Interviewer: The target is a universal stress protein: MFTHLLIATDGSELSHKALTGGLGLAKDLQAKVTVYCAVIQYLPTSEFIVESPLEVMKQLEGIVDQHLAEAQTLACSLKVPIETRKSIELSAYEGIIECARAQGCDLILMASHGRRGLTGLILGSETQKVLTHSKIPVLVFR

The starting nanobody, numbered sequentially like the target, is: EVQLVESGGGLVQAGGSLRLSCVASGITVEDSLLAWYRQPPGNERDWVATILDGLELYADSVKGRFTVSRDNAKNTLYLQMNSLEPEDTATYYCWDYIDLIWGQGTLVTVSS

This is the structural model for those sequences.
């Protein structure tokens, strides 16, 4: 049943727990793993200031590349092969769902929120949207 | 603080049965993802069984003989082990994928 896991990450401490637990699960199930991180596009004004918007997007993509490289390092240390994916999105939930569909994933793993130090059962808005729109099971790390 | 406490291990003859328990505290078994592992003497820990999304998932070596289940009211994960073989001798551990926590383990010895 579960043969290809999608693990969404945003570089937060809680998403790192999702990576660690998810990689362990994938190893046990002998499942393939795609680690996904969205590059959130901030739309500038409609003016022709191209260099500033391009430089910002370049920096945001670099941050995502760093998160995915960290995931690759962790996966290597756990001896679990992974593939990484990114895409430019206005919101992360759409990218997560589309990546899962495009890669043929059958389980989505993600953090309940992206902020360190929260207690209790508070779901972030992107996690709530994935739960609402996903057609495959979602495992939420708290 | 999350804790997992296994019990129910012991000495059993080949062909016999045992039921192991893993009692959780600091979490609810319904809201977590727990698995059974075992470590045969002198070997590494091997995955045994997990309940995921209502499905019972098993390592090939135990399919048809072991049943994983949970009791939410008792906050407990169970492993029913039937038709035990000497190769099932191991320390059995409960693992929490979400909190990254191990239990202390319970020893099962299957004699021929």
């Amino acid at each position: 049943m579960f043969t290809h896991l999608l693990i969404a990450t945003d570089g937060s401490e809680l998403s790192h727990k999702a990576l660690t637990g998810g990689l362990g699960l994938a190893k046990d199930l002998q499942a393939k793993v795609t680690v996904y991180c969205a590059v959130i596009q901030y739309l500038p004004t409609s003016e022709f200031i191209v260099e500033s918007p391009l430089e910002v997007m370049k920096q945001l993509e670099g941050i995502v590349d760093q998160h995915l490289a960290e995931a690759q390092t962790l996966a290597c240390s756990l001896k679990v092969p992974i593939e990484t994916r990114k895409s430019i999105e206005l919101s992360a939930y759409e990218g997560i769902i589309e990546c899962a569909r495009a890669q043929g994933c059958d389980l989505i793993l993600m953090a309940s929120h992206g902020r360190r130090g929260l207690t209790g059962l508070i779901l972030g808005s992107e996690t709530q949207k994935v739960l609402t729109h996903s057609k495959i099971p979602v495992l939420v790390f708290r | 603080e999350v804790q997992l406490v296994e019990s129910g291990g012991g000495l059993v003859q080949a062909g016999g049965s045992l039921r192991l328990s893993c009692v959780a505290s600091g979490i609810t078994v319904e809201d977590s993802l727990l698995a059974w592992y075992r470590q045969p003497p002198g070997n590494e820990r091997d995955w045994v069984a997990t309940i995921l999304d209502g499905l019972e998932l098993y390592a090939d070596s135990v399919k048809g003989r072991f049943t994983v289940s949970r009791d939410n009211a008792k906050n407990t994960l169970y492993l029913q082990m039937n038709s035990l073989e000497p190769e099932d001798t191991a320390t059995y551990y409960c693992w929490d994928y979400i909190d990254l926590i191990w239990g202390q383990g319970t020893l099962v010895t299957v004699s021929s």

Designer: All structures and binding effects here are computed predictions, not measurements.

Interviewer: What happens with L33→V, L55→F and Y97→L in the binder?

Designer: L33 in CDR1 touches target L25, and L55 in CDR2 touches target M1 and F2. Y97 in CDR3 lies against target G24, L25 and D28, hydrogen-bonding to D28. The mutant comes out behind in the prediction, with no reliable pose. Leucine cannot make that hydrogen bond, which may contribute.

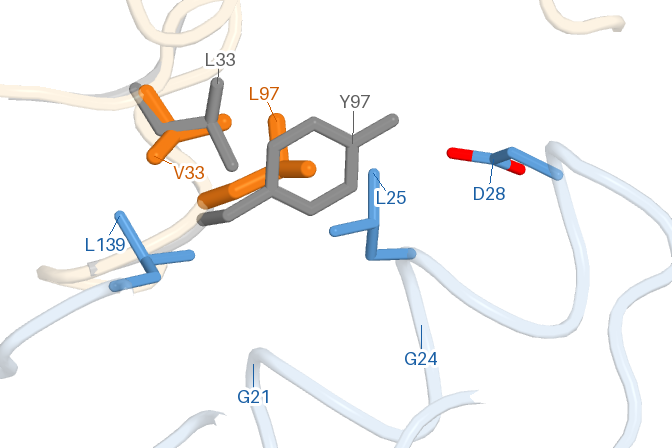
Y97→L and L33→V on the parent's pose, with old side chains gray, new ones orange, and target G21, G24, L25, D28 and L139 blue. The close-ups each come from a single predicted structure, whose polar contacts are dashed; the text counts only contacts that most of the models share.

Interviewer: And T28→N, L33→I and G54→D?

Designer: Of these, only L33 has a steady contact, with target L25. Computed binding goes down. The binder's placement is uncertain, and no single substitution can be blamed.

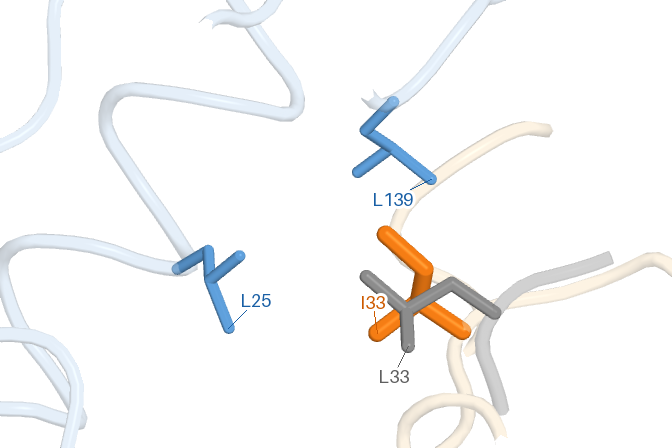
L33→I beside target L25 and L139.

Interviewer: What about L57→I, Y97→L and L100→Y?

Designer: L57 in CDR2 meets target L29, Y97 bonds to target D28, and L100 in CDR3 meets target T20. The predicted effect is negative. No clear pose emerges, perhaps because several contacts along the target helix change together.

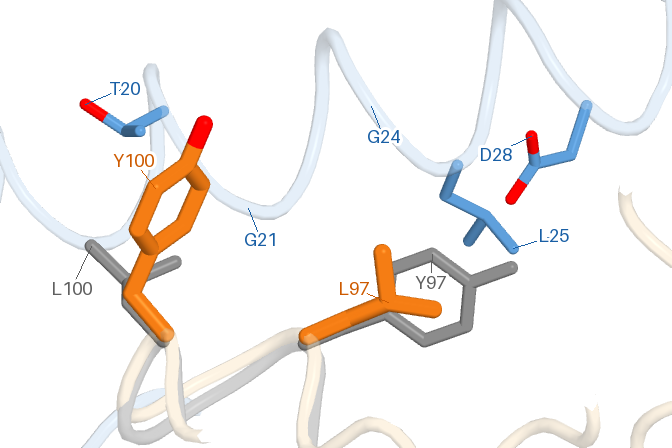
Y97→L and L100→Y on the parent's pose, near target T20, G24, L25 and D28.

Interviewer: What does Y97→F do alone?

Designer: It keeps the ring that rests on target G24, L25 and D28 but removes the hydroxyl. This is predicted to impair binding. The binder finds no convincing position, suggesting that the hydroxyl's bond to the D28 carboxylate helps anchor it.

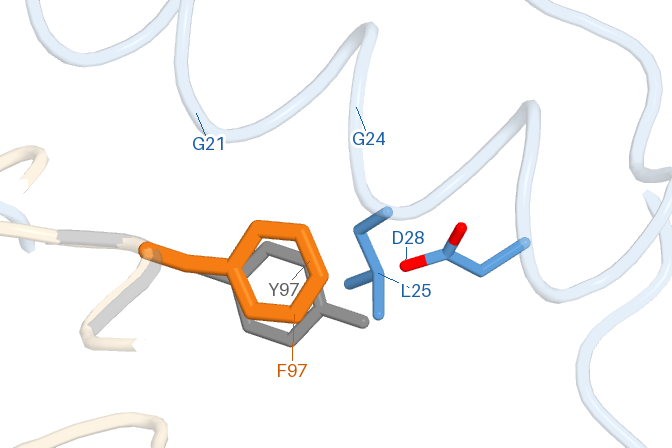
Y97→F on the parent's pose, with target G21, G24, L25 and D28.

Interviewer: And L33→F alone?

Designer: A ring replaces the leucine touching target L25. The substitution is predicted to be harmful, so the starting design remains the parent. There is no dependable pose to inspect, but the rigid ring may be too bulky here.

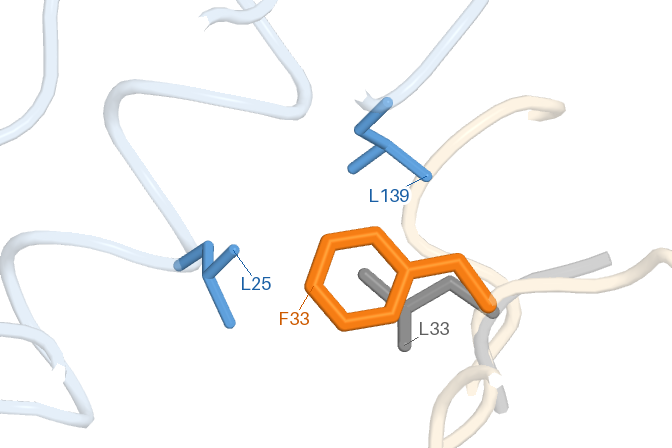
L33→F on the parent's pose, beside target L25 and L139.

Interviewer: How about S32→G?

Designer: S32 in CDR1 has no lasting contact with the target. Computed binding goes up sharply, and this mutant becomes the parent. G32 makes no steady contact either, but binder T50 now reaches target L25, and Y97 reaches target G21. Glycine allows backbone angles that serine disfavors, so it may let the loop and its neighbors settle against the helix.

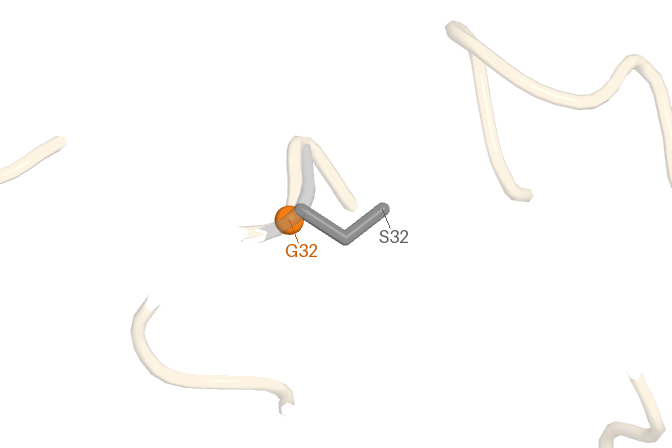
S32→G, with the earlier binder laid onto the new pose.

Interviewer: What follows from D31→G, L55→R and Y97→F?

Designer: D31 in CDR1 grazes target R142, L55 touches target F2, and Y97 lies along the helix, bonded to target D28. The mutant falls far behind in the prediction and has no reliable pose. Losing the hydroxyl was already unfavorable alone, and a charged arginine may suit target F2 poorly.

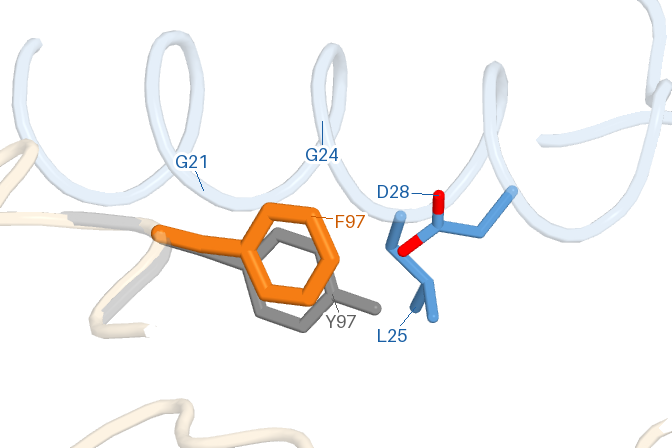
Y97→F on the parent's pose, near target G21, G24, L25 and D28.

Interviewer: And T28→N by itself?

Designer: Binder T28, in CDR1, makes no steady target contact. The predicted effect is negative. Asparagine makes none either, so the contacts don't explain this result.

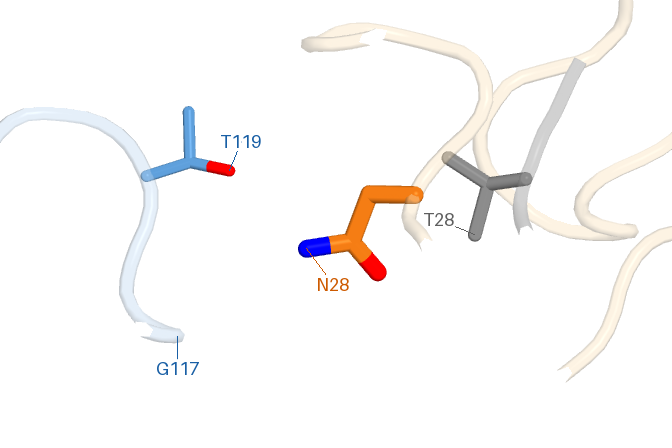
T28→N with target G117 and T119.

Interviewer: What about L33→Q, T50→Q and D53→V?

Designer: In this parent, L33 touches target G21 and F141. In CDR2, T50 touches target L25, while D53 has no regular partner. Computed binding drops steeply, leaving no clear pose. Polar glutamines may be a poor match for this nonpolar patch, though their effects aren't separated from the valine's.

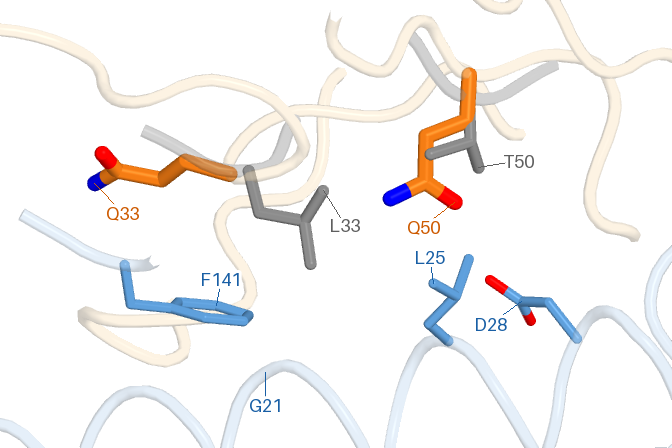
L33→Q and T50→Q on the parent's pose, with target G21, L25, D28 and F141.

Interviewer: What does L52→F do?

Designer: L52 in CDR2 only brushes target F2, L25 and L139. The substitution is predicted to improve binding and joins G32 in the parent. F52 sits against the target strand at L139, V140 and F141, and binder L55 gains contact with L139. The larger ring probably fills hydrophobic space that leucine left open.

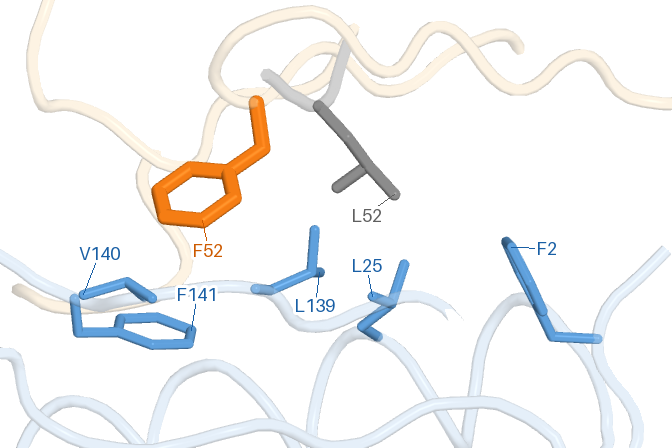
L52→F among target F2, L25, L139, V140 and F141.

Interviewer: And L33→Q, F52→S and L100→M?

Designer: L33 meets target G21 and F141, F52 covers the strand, and L100 meets target T20. Together these substitutions are predicted to be very harmful. The pose is unresolved, but a small serine and a polar glutamine would plausibly give up the hydrophobic packing around target F141.

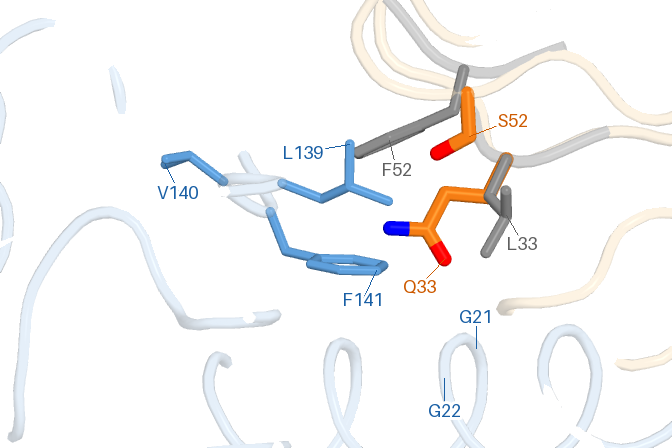
F52→S and L33→Q on the parent's pose, near target G21, L139, V140 and F141.

Interviewer: How about L33→M, D53→G and E56→L?

Designer: L33 touches target G21 and F141, while D53 and E56 in CDR2 lack steady contacts. The mutant comes out ahead in the prediction, and all three substitutions enter the parent. M33 keeps leucine's contacts and adds target L25. G53 and L56 still have no steady partner, binder L55 loses target F2, and Y97 loses target L25. Flexible methionine may fit better between helix and strand, but removing two negative charges could also matter.

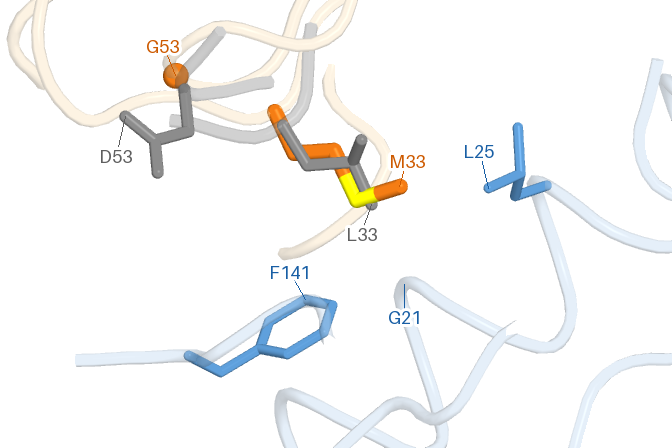
L33→M and D53→G with target G21, L25 and F141.

Interviewer: What happens with Y97→M?

Designer: Y97 now rests on target G24 and D28, still hydrogen-bonded to D28. The predicted effect is strongly negative. M97 touches target G24 and L25, but the bond is gone. Packing is also lost between binder Y37 and target D28, binder T50 and target L25, and binder L57 and target F2. Tyrosine seems to hold the wider interface in position.

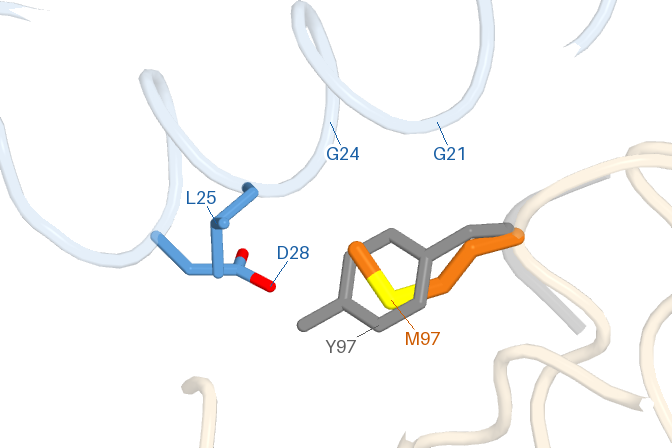
Y97→M beside target G21, G24, L25 and D28.

Interviewer: And L57→Y, Y97→N and L100→Q?

Designer: L57 contacts target M1, F2 and L29, Y97 bonds to target D28, and L100 contacts target T20 and L78. This set is predicted to impair binding severely, and no trustworthy pose remains. Asparagine may be too short to replace tyrosine, and both leucines give way to more polar side chains.

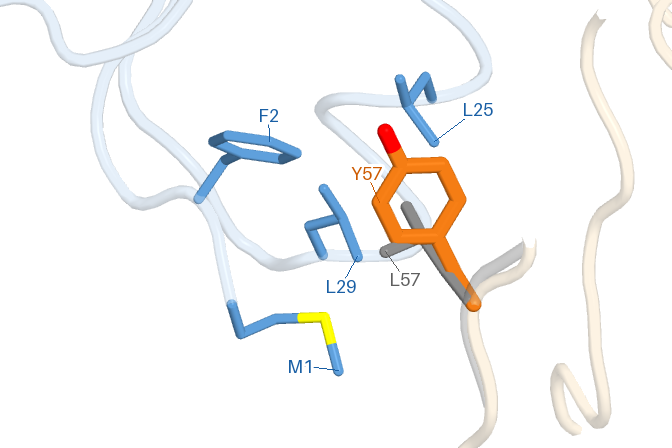
L57→Y on the parent's pose, among target M1, F2, L25 and L29.

Interviewer: What about F52→Y, Y58→W and Y97→F?

Designer: F52 lies on target L139 and F141, Y58 in CDR2 has no steady contact, and Y97 bonds to target D28. Computed binding goes far down, with no settled pose. The missing hydroxyl at 97 is again a likely contributor, so the other substitutions can't be judged individually.

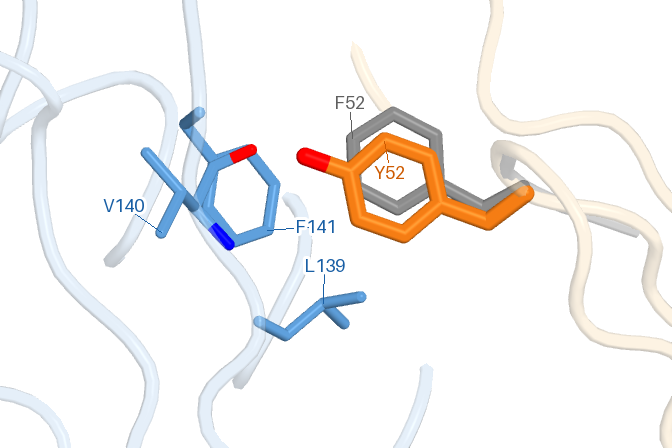
F52→Y on the parent's pose, beside target L139, V140 and F141.

Interviewer: Which design is best overall?

Designer: The one carrying S32→G, L33→M, L52→F, D53→G and E56→L. It is far ahead of the start in the prediction, with a confidently modelled interface: EVQLVESGGGLVQAGGSLRLSCVASGITVEDGMLAWYRQPPGNERDWVATIFGGLLLYADSVKGRFTVSRDNAKNTLYLQMNSLEPEDTATYYCWDYIDLIWGQGTLVTVSS

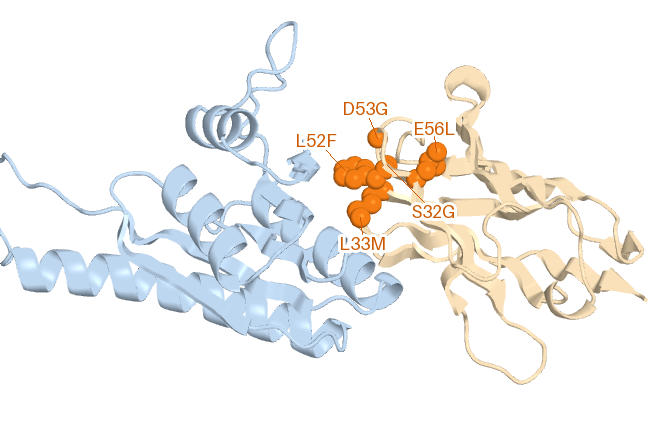
The final complex, with the target pale blue, the binder pale orange and the substituted side chains as orange spheres.

Interviewer: What does this target want from a binder?

Designer: The predictions favor a mostly hydrophobic face with a polar anchor at target D28. Binder Y97 and framework Y37 hydrogen-bond to that aspartate, while framework W47 lies against target D28 and L29.

Across the target's helix and strand, they favor a flexible nonpolar residue at binder position 33, an aromatic ring at 52, T50 against target L25 and L55 against target L139. Aliphatic residues complete the face: L57 on target M1, F2 and L29, I98 on target K17 and F141, and L100 on target T20 and L78. Glycine at binder position 32 appears to help indirectly.

They disfavor replacing Y97, or giving the binder phenylalanine at 33 or asparagine at 28. Polar substitutions in the hydrophobic face also look unfavorable, though that evidence comes only from combined mutants.